# Tuning a minibinder against Protein yippee-like

The target is Protein yippee-like from the willistoni subgroup.

Target sequence: MASCKLIYGCRFCGTVISEKSLKVCETHYDVIVKNYCNLIEDRNDHPQHKPHNAGELFQKLCCKQCQVEMGLHCLASAQFPVLKGLTMLLKCHLYVFDSYDVPFEVNLQ

Starting binder: MIKRAVEISKEALEEHGYNYEFDPKDNIFYVSTPEEPDRIWPLQIQDEDGNPVVVHKDFELALKVLGAVMAN

Predicted starting complex, target first:
């Protein structure tokens, strides 16, 4: 049987956000991907969740469909230069499903 | 390619002061801190499909390993 493609979607509305083949890293709270779709920049002057730092610049991203916060896109990071151009997706706001639309939870450990 | 990722990962673990044992059969590091040597957590540098990916619960360690791997 051909393996299905694993999709990362918005847990709240099901909108496709990314996929397993785009993942470069996974930590306790985040899935870090090279690319995504169906996310928009938060254009409001919303307080950042991380302290402002001259070497750290992140753009908050929200689901295009339901506007829920989905993660941060890194524009620059002196602490973790590898993050530049990568997107950290909140595990607790993601749902993993196969290309046949069969959902299951992302591991939160 | 995986051999380089393993060597880079060893250097990153040592730089951060972690204890580890490497299982070459599955390419998995079993990582612990000196403060909690019985709390062992796996660090994966490759997924089940053979793609380079860093999976580890500790954000700081995972990103250091990722940075070292991607720099090469």
């Amino acid at each position: 049987m051909a393996s299905c493609k694993l999709i990362y979607g918005c847990r709240f509305c099901g909108t496709v956000i990314s996929e397993k083949s785009l993942k470069v890293c996974e930590t306790h709270y985040d899935v870090i991907v090279k690319n995504y779709c169906n996310l928009i920049e938060d254009r409001n002057d919303h307080p950042q969740h991380k302290p402002h730092n001259a070497g750290e610049l992140f753009q908050k991203l929200c689901c295009k469909q339901c506007q829920v916060e989905m993660g941060l896109h890194c524009l620059a990071s002196a602490q973790f230069p590898v993050l530049k151009g990568l997107t950290m997706l909140l595990k607790c706001h993601l749902y993993v499903f196969d290309s046949y639309d069969v959902p299951f939870e992302v591991n939160l450990q | 390619m995986i051999k380089r990722a393993v060597e880079i990962s060893k250097e990153a673990l040592e730089e951060h002061g972690y204890n580890y044992e490497f299982d070459p059969k599955d390419n998995i590091f079993y990582v612990s801190t000196p403060e909690e040597p019985d709390r062992i957590w796996p660090l994966q540098i490759q997924d089940e499909d053979g793609n380079p990916v860093v999976v580890h619960k500790d954000f700081e360690l995972a990103l250091k390993v990722l940075g070292a791997v991607m720099a090469n």

Every structure and binding outcome here is computed, not measured.

## Trial 1

Problem: The binder's second helix rests L63 on the target's F80 and L83, and L66 on V24, C25 and V82. How does L63N+L66I affect predicted binding?

Solution: It drops sharply, with no reliable pose, so the starting binder remains the working design. Polar asparagine probably suits this greasy patch poorly, though isoleucine may share the blame.

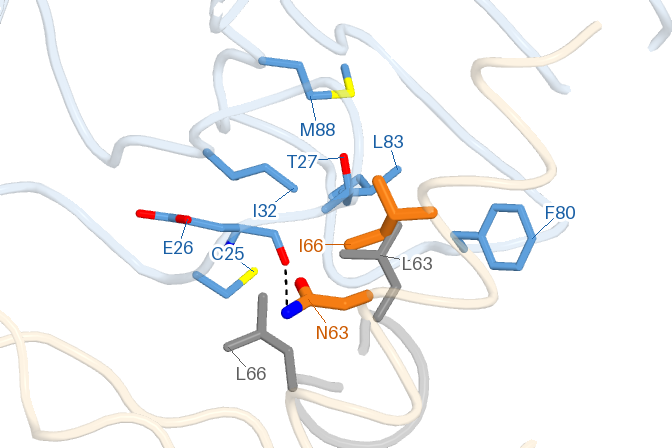
L63N+L66I near the target's C25, F80 and L83, with old side chains gray, new ones orange and target residues blue. Here and below, any dashes link polar atoms that lie close in one sampled model; the text goes by what most predictions agree on, which may be fewer bonds.

## Trial 2

Problem: On the same helix, F59 touches the target's T27, F80 and M88, while E60 leans on F80. Keep or cut F59A+E60V?

Solution: Cut; predicted binding is far worse and the placement uncertain. Alanine removes an aromatic ring, likely leaving a hydrophobic gap.

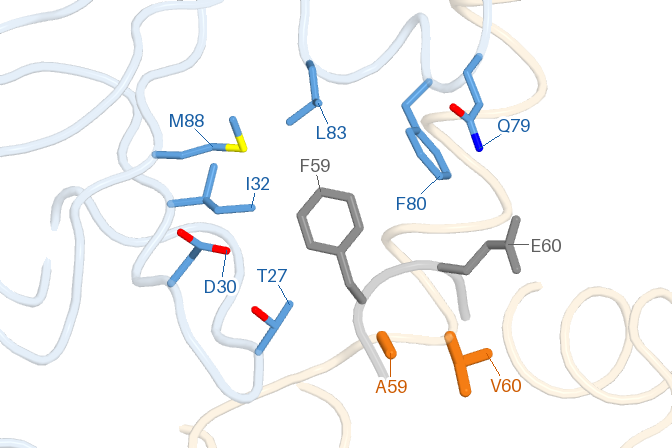
F59A+E60V near the target's T27, F80 and M88.

## Trial 3

Problem: V54, on the binder's fourth strand, forms backbone hydrogen bonds with the target's V24 and E26; L63 meets F80 and L83. Verdict on V54A+L63R?

Solution: Strongly detrimental in the prediction, with no dependable pose. Alanine favors strands less than valine, and arginine brings charge to a nonpolar surface; either could hurt.

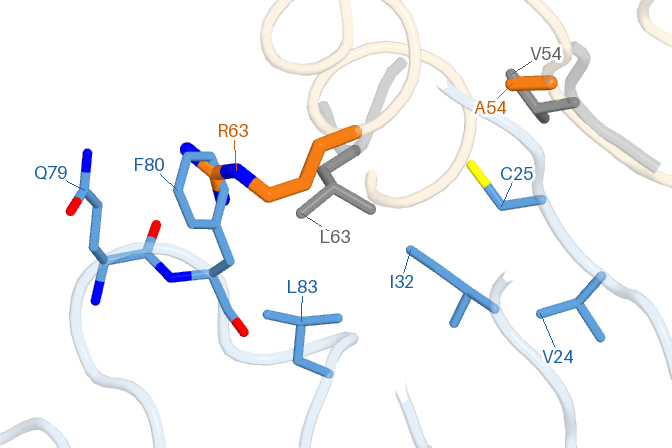
V54A+L63R near the target's V24, F80 and L83.

## Trial 4

Problem: V53, on that strand, lies against the target's K23 and V24, and E60 against F80. What does V53D+E60N do to predicted binding?

Solution: It falls steeply, and the binder finds no clear seat. Aspartate is a poor strand former and may forfeit valine's nonpolar contact.

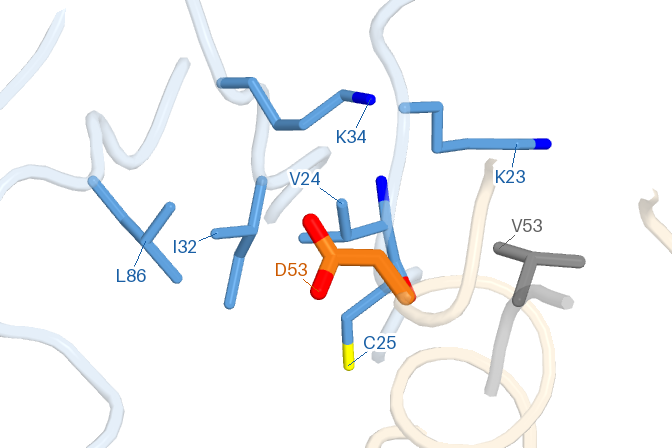
V53D near the target's K23, V24 and C25.

## Trial 5

Problem: E48, on the binder's third strand, forms a salt bridge with the target's K20; L66 covers V24, C25 and V82. Keep or cut E48K+L66F?

Solution: Cut; modelled binding is much worse, without a credible pose. Lysine could repel K20, though the bulkier phenylalanine may also contribute.

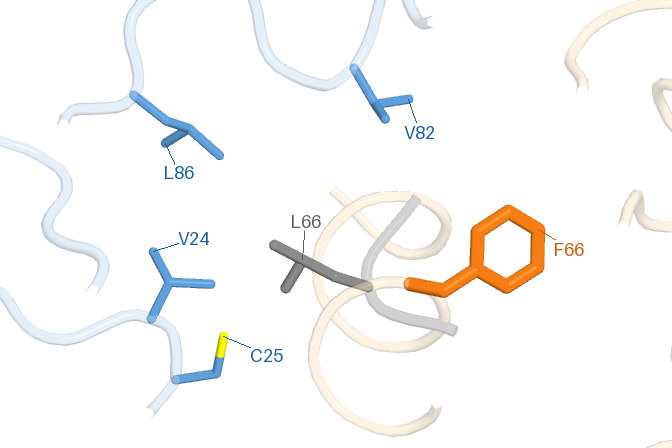
L66F near the target's V24, C25 and V82.

## Trial 6

Problem: The binder's strand residue V55 touches the target's E26, and L63 touches F80 and L83. Verdict on V55G+L63M?

Solution: Heavily detrimental to predicted binding, with no settled pose. Methionine preserves greasy character, so suspicion falls on glycine, which loses a side chain and may loosen the strand.

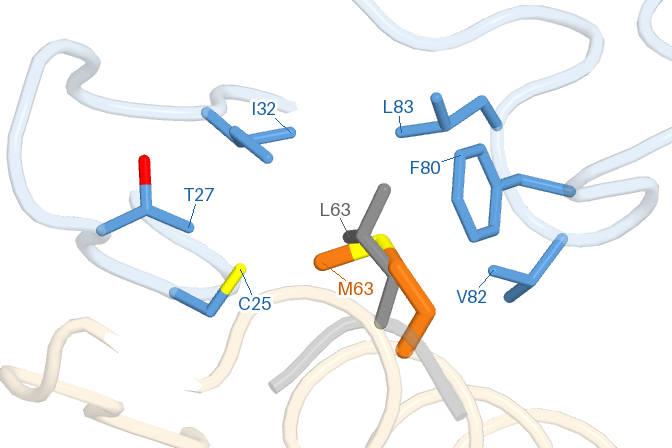
L63M near the target's F80, V82 and L83.

## Trial 7

Problem: The binder's loop residue H56 bonds backbone to backbone with the target's E26, while helical G67 just grazes V82. How does H56F+G67E change predicted binding?

Solution: It weakens greatly, and the docking becomes unreliable. Glutamate beside nonpolar V82 may be costly, or phenylalanine may suit the loop badly.

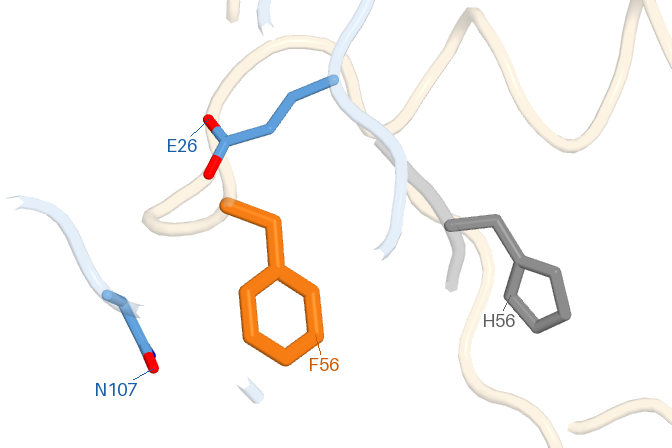
H56F near the target's E26 and N107.

## Trial 8

Problem: The binder's V53 sits against the target's K23 and V24, and E60 against F80. Keep or cut V53M+E60P?

Solution: Cut; computed binding is far worse, with no trustworthy pose. Proline lacks a backbone amide hydrogen and may distort the second helix, though methionine's role is untested alone.

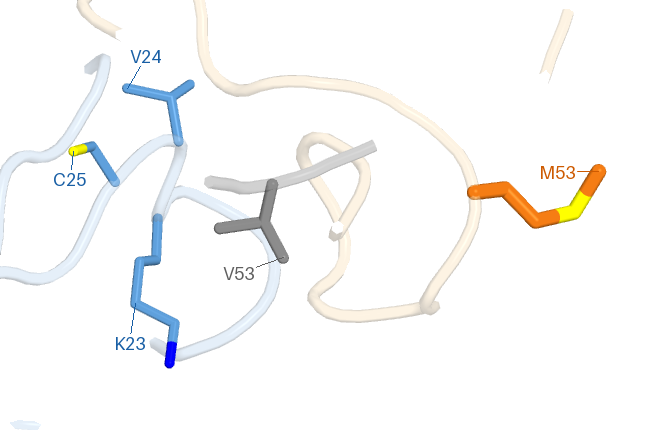
V53M near the target's K23, V24 and C25.

## Trial 9

Problem: The binder's helical A62 brushes the target's C25 and T27, and L63 contacts F80 and L83. Verdict on A62S+L63V?

Solution: Very detrimental in the model, leaving the pose unresolved. Both replacements favor helices less, and valine may be too short to reach the patch.

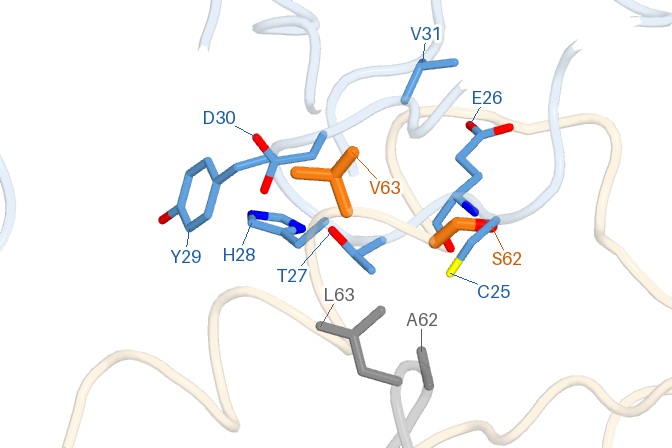
A62S+L63V near the target's C25, E26 and T27.

## Trial 10

Problem: D23, on the binder's first strand, has no lasting target contact; E48 pairs with the target's K20. What is the predicted impact of D23E+E48L?

Solution: Binding strengthens, and this becomes the working design. The binder's E23 still makes no steady contact, L48 nestles against K20, and V53 gains the target's C25. Leucine plausibly exploits lysine's hydrocarbon stem, though neither swap is isolated.

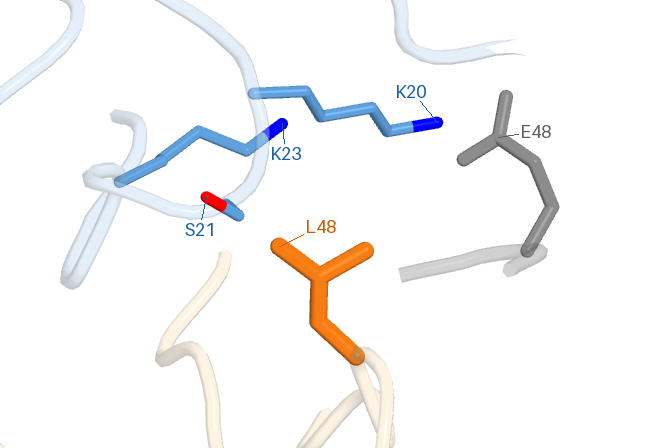
E48L near the target's K20, S21 and K23.

## Trial 11

Problem: The binder's V54 pairs its backbone with the target's V24 and E26, and L66 lies over V24, C25 and V82. Keep or cut V54L+L66M?

Solution: Cut; predicted binding falls far below the working design's, with no firm pose. Losing valine's strand-friendly branching may weaken the pairing.

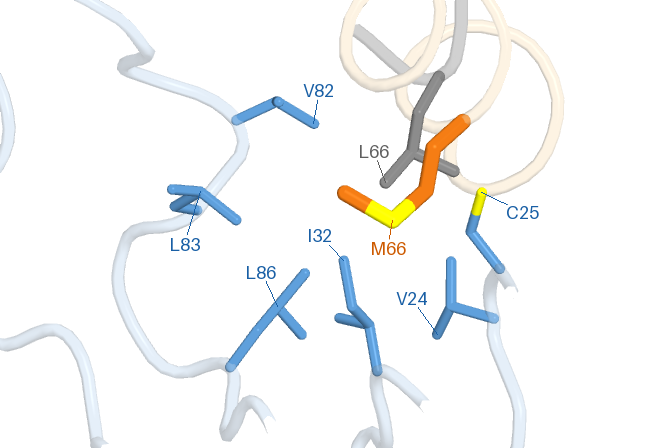
L66M near the target's V24, C25 and V82.

## Trial 12

Problem: The binder's loop residue K57 rests on the target's H28 and bonds to its backbone; L66 meets V24, C25 and V82. Verdict on K57H+L66M?

Solution: Detrimental in the prediction, although a pose survives. H57 keeps the hydrogen bond but loses the packing, which may explain the decline. M66 retains leucine's partners and adds the target's L86, so methionine can fit here.

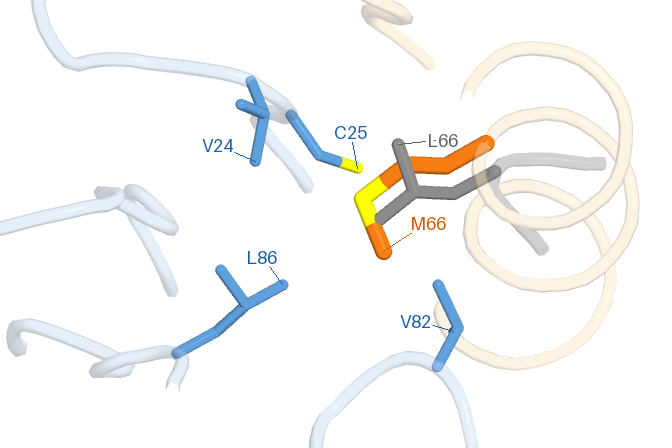
L66M near the target's V24, V82 and L86.

## Trial 13

Problem: The binder's E60 and L63 both touch the target's F80, with L63 also on L83. How does E60I+L63F affect predicted binding?

Solution: It plunges, and no convincing pose emerges. Greasiness alone seems insufficient: a rigid ring may crowd the patch, or branched isoleucine may strain the helix.

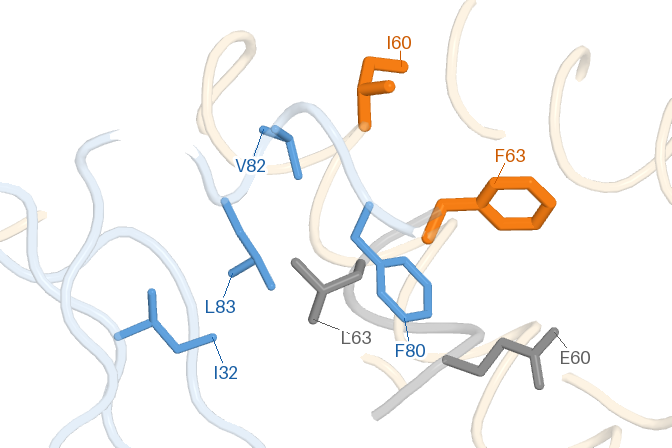
E60I+L63F near the target's F80, V82 and L83.

## Trial 14

Problem: P52, on the binder's fourth strand, skims the target's V24; L66 contacts V24, C25 and V82. Keep or cut P52S+L66F?

Solution: Cut; modelled binding worsens. S52 still skims V24 and F66 adds the target's L86 to its contacts, but the binder's V54 loses its backbone bond to V24. Either swap might nudge the strand away.

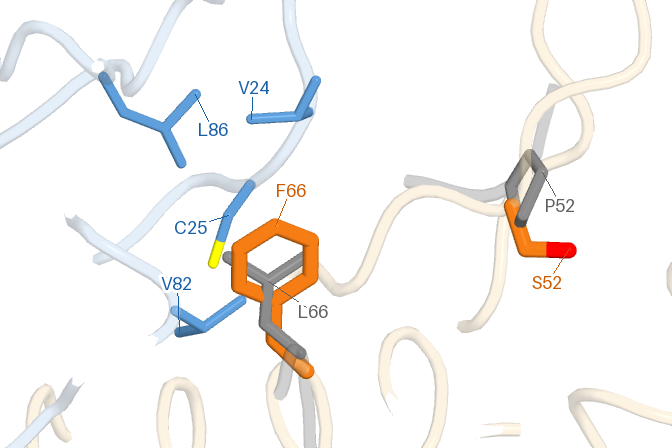
P52S+L66F near the target's V24, V82 and L86.

## Trial 15

Problem: The binder's L66 covers the target's V24, C25 and V82, and M70, a helical turn later, touches V82. Verdict on L66G+M70I?

Solution: Severely detrimental to predicted binding, with no assured placement. Glycine likely both empties a hydrophobic contact and destabilizes the helix.

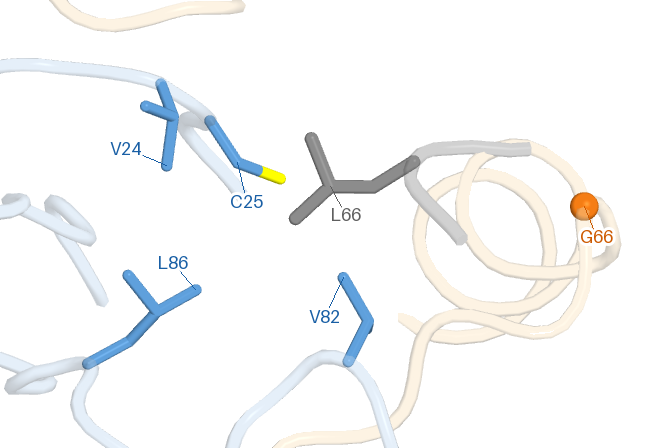
L66G near the target's V24, C25 and V82.

## Trial 16

Problem: The binder's V54 makes backbone bonds to the target's V24 and E26, and H56 to E26. What does V54P+H56I do to predicted binding?

Solution: It drops drastically, leaving no clear pose. Proline cannot donate a backbone hydrogen bond, so it probably breaks the strand pairing.

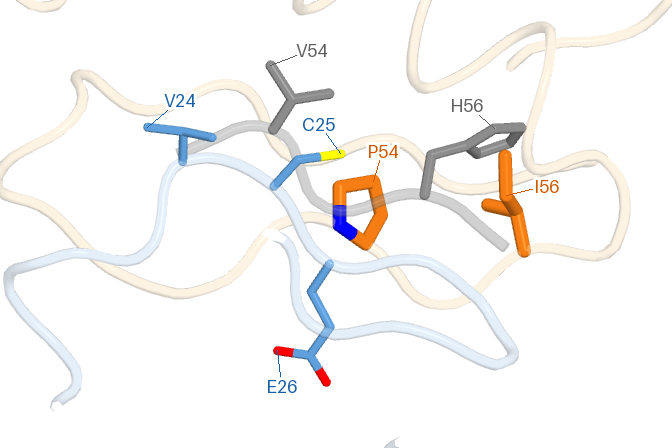
V54P+H56I near the target's V24, C25 and E26.

## Trial 17

Problem: The binder's H56 bonds to the target's E26 backbone, while L66 sits on V24, C25 and V82. Keep or cut H56L+L66M?

Solution: Cut; computed binding is much worse and the pose doubtful. M66 allowed a pose in trial 12, which points toward L56, perhaps too greasy for this loop.

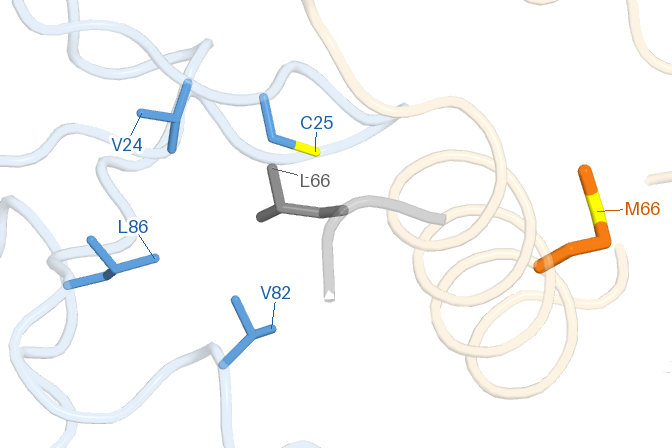
L66M near the target's C25, V82 and L86.

## Trial 18

Problem: The binder's F59 now contacts the target's F80 and M88, and A62 lightly touches C25 and T27. Verdict on F59Y+A62R?

Solution: Strongly detrimental in the prediction, with no reliable docking. Tyrosine's hydroxyl or arginine's bulk may not fit this close to the target.

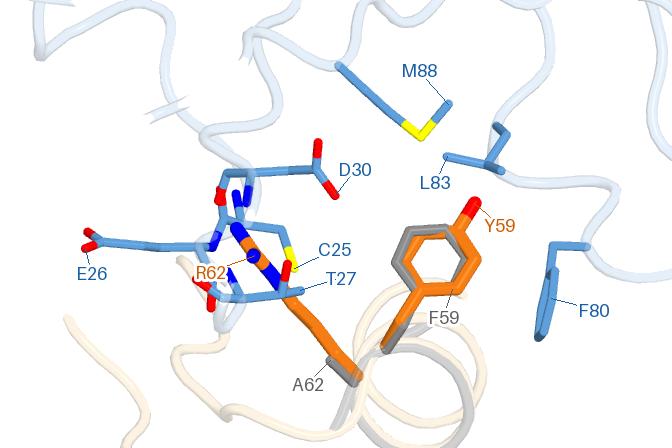
F59Y+A62R near the target's T27, F80 and M88.

## Trial 19

Problem: The binder's H56 bonds to the target's E26 backbone, and L63 rests on F80 and L83. How does H56S+L63M change predicted binding?

Solution: It improves, and both swaps join the working design. S56 keeps the bond, while M63 adds the target's V82 to leucine's partners. The binder's M70 gains V24 and L86, though K57 loses its bond to H28. Flexible methionine may seat the helix better, but it accompanied a loss in trial 6, so context seems to matter.

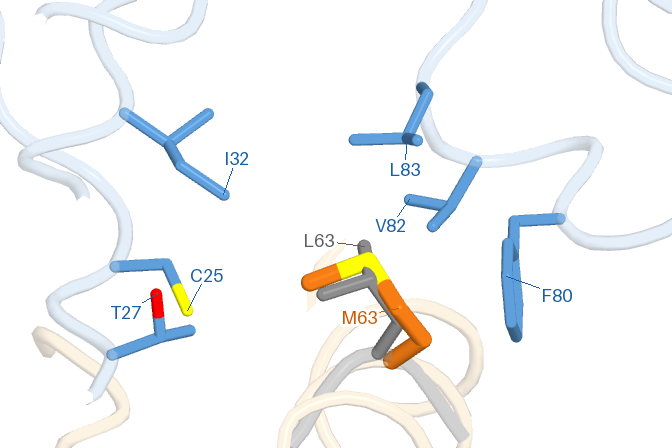
L63M near the target's F80, V82 and L83.

## What the target wants

The best design carries D23E+E48L+H56S+L63M, and is predicted to bind far better than the start, with a confident interface.

Final binder: MIKRAVEISKEALEEHGYNYEFEPKDNIFYVSTPEEPDRIWPLQIQDLDGNPVVVSKDFELAMKVLGAVMAN

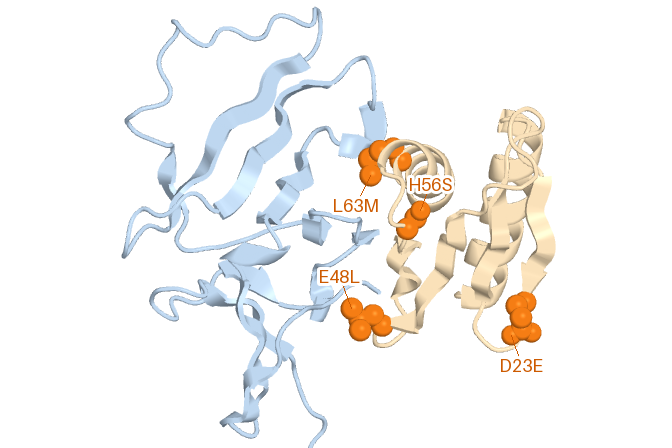
The whole final complex, with the target pale blue, the binder pale orange and changed side chains as orange spheres.

The predictions favor a binder strand running along the target's V24 to E26, with valines at 53 to 55 and backbone bonds from 54 and 56. Small, polar serine suits 56, and leucine at 48 can lie against the target's K20 and K23 without a salt bridge.

They also favor a helix with a hydrophobic face. The binder's F59 covers the target's T27, F80, L83 and M88, with E60 alongside on F80. M63 spans F80, V82 and L83; L66 meets V24, C25 and V82; and M70 reaches V24, V82 and L86.

Because the swaps come in pairs, the warnings are inferences. The predictions argue against glycine or proline in place of these contact residues, large greasy side chains at 56, lysine at 48, and polar, short or aromatic residues at 63. At 66, larger side chains can reach more of the target, yet no variant carrying one improves predicted binding.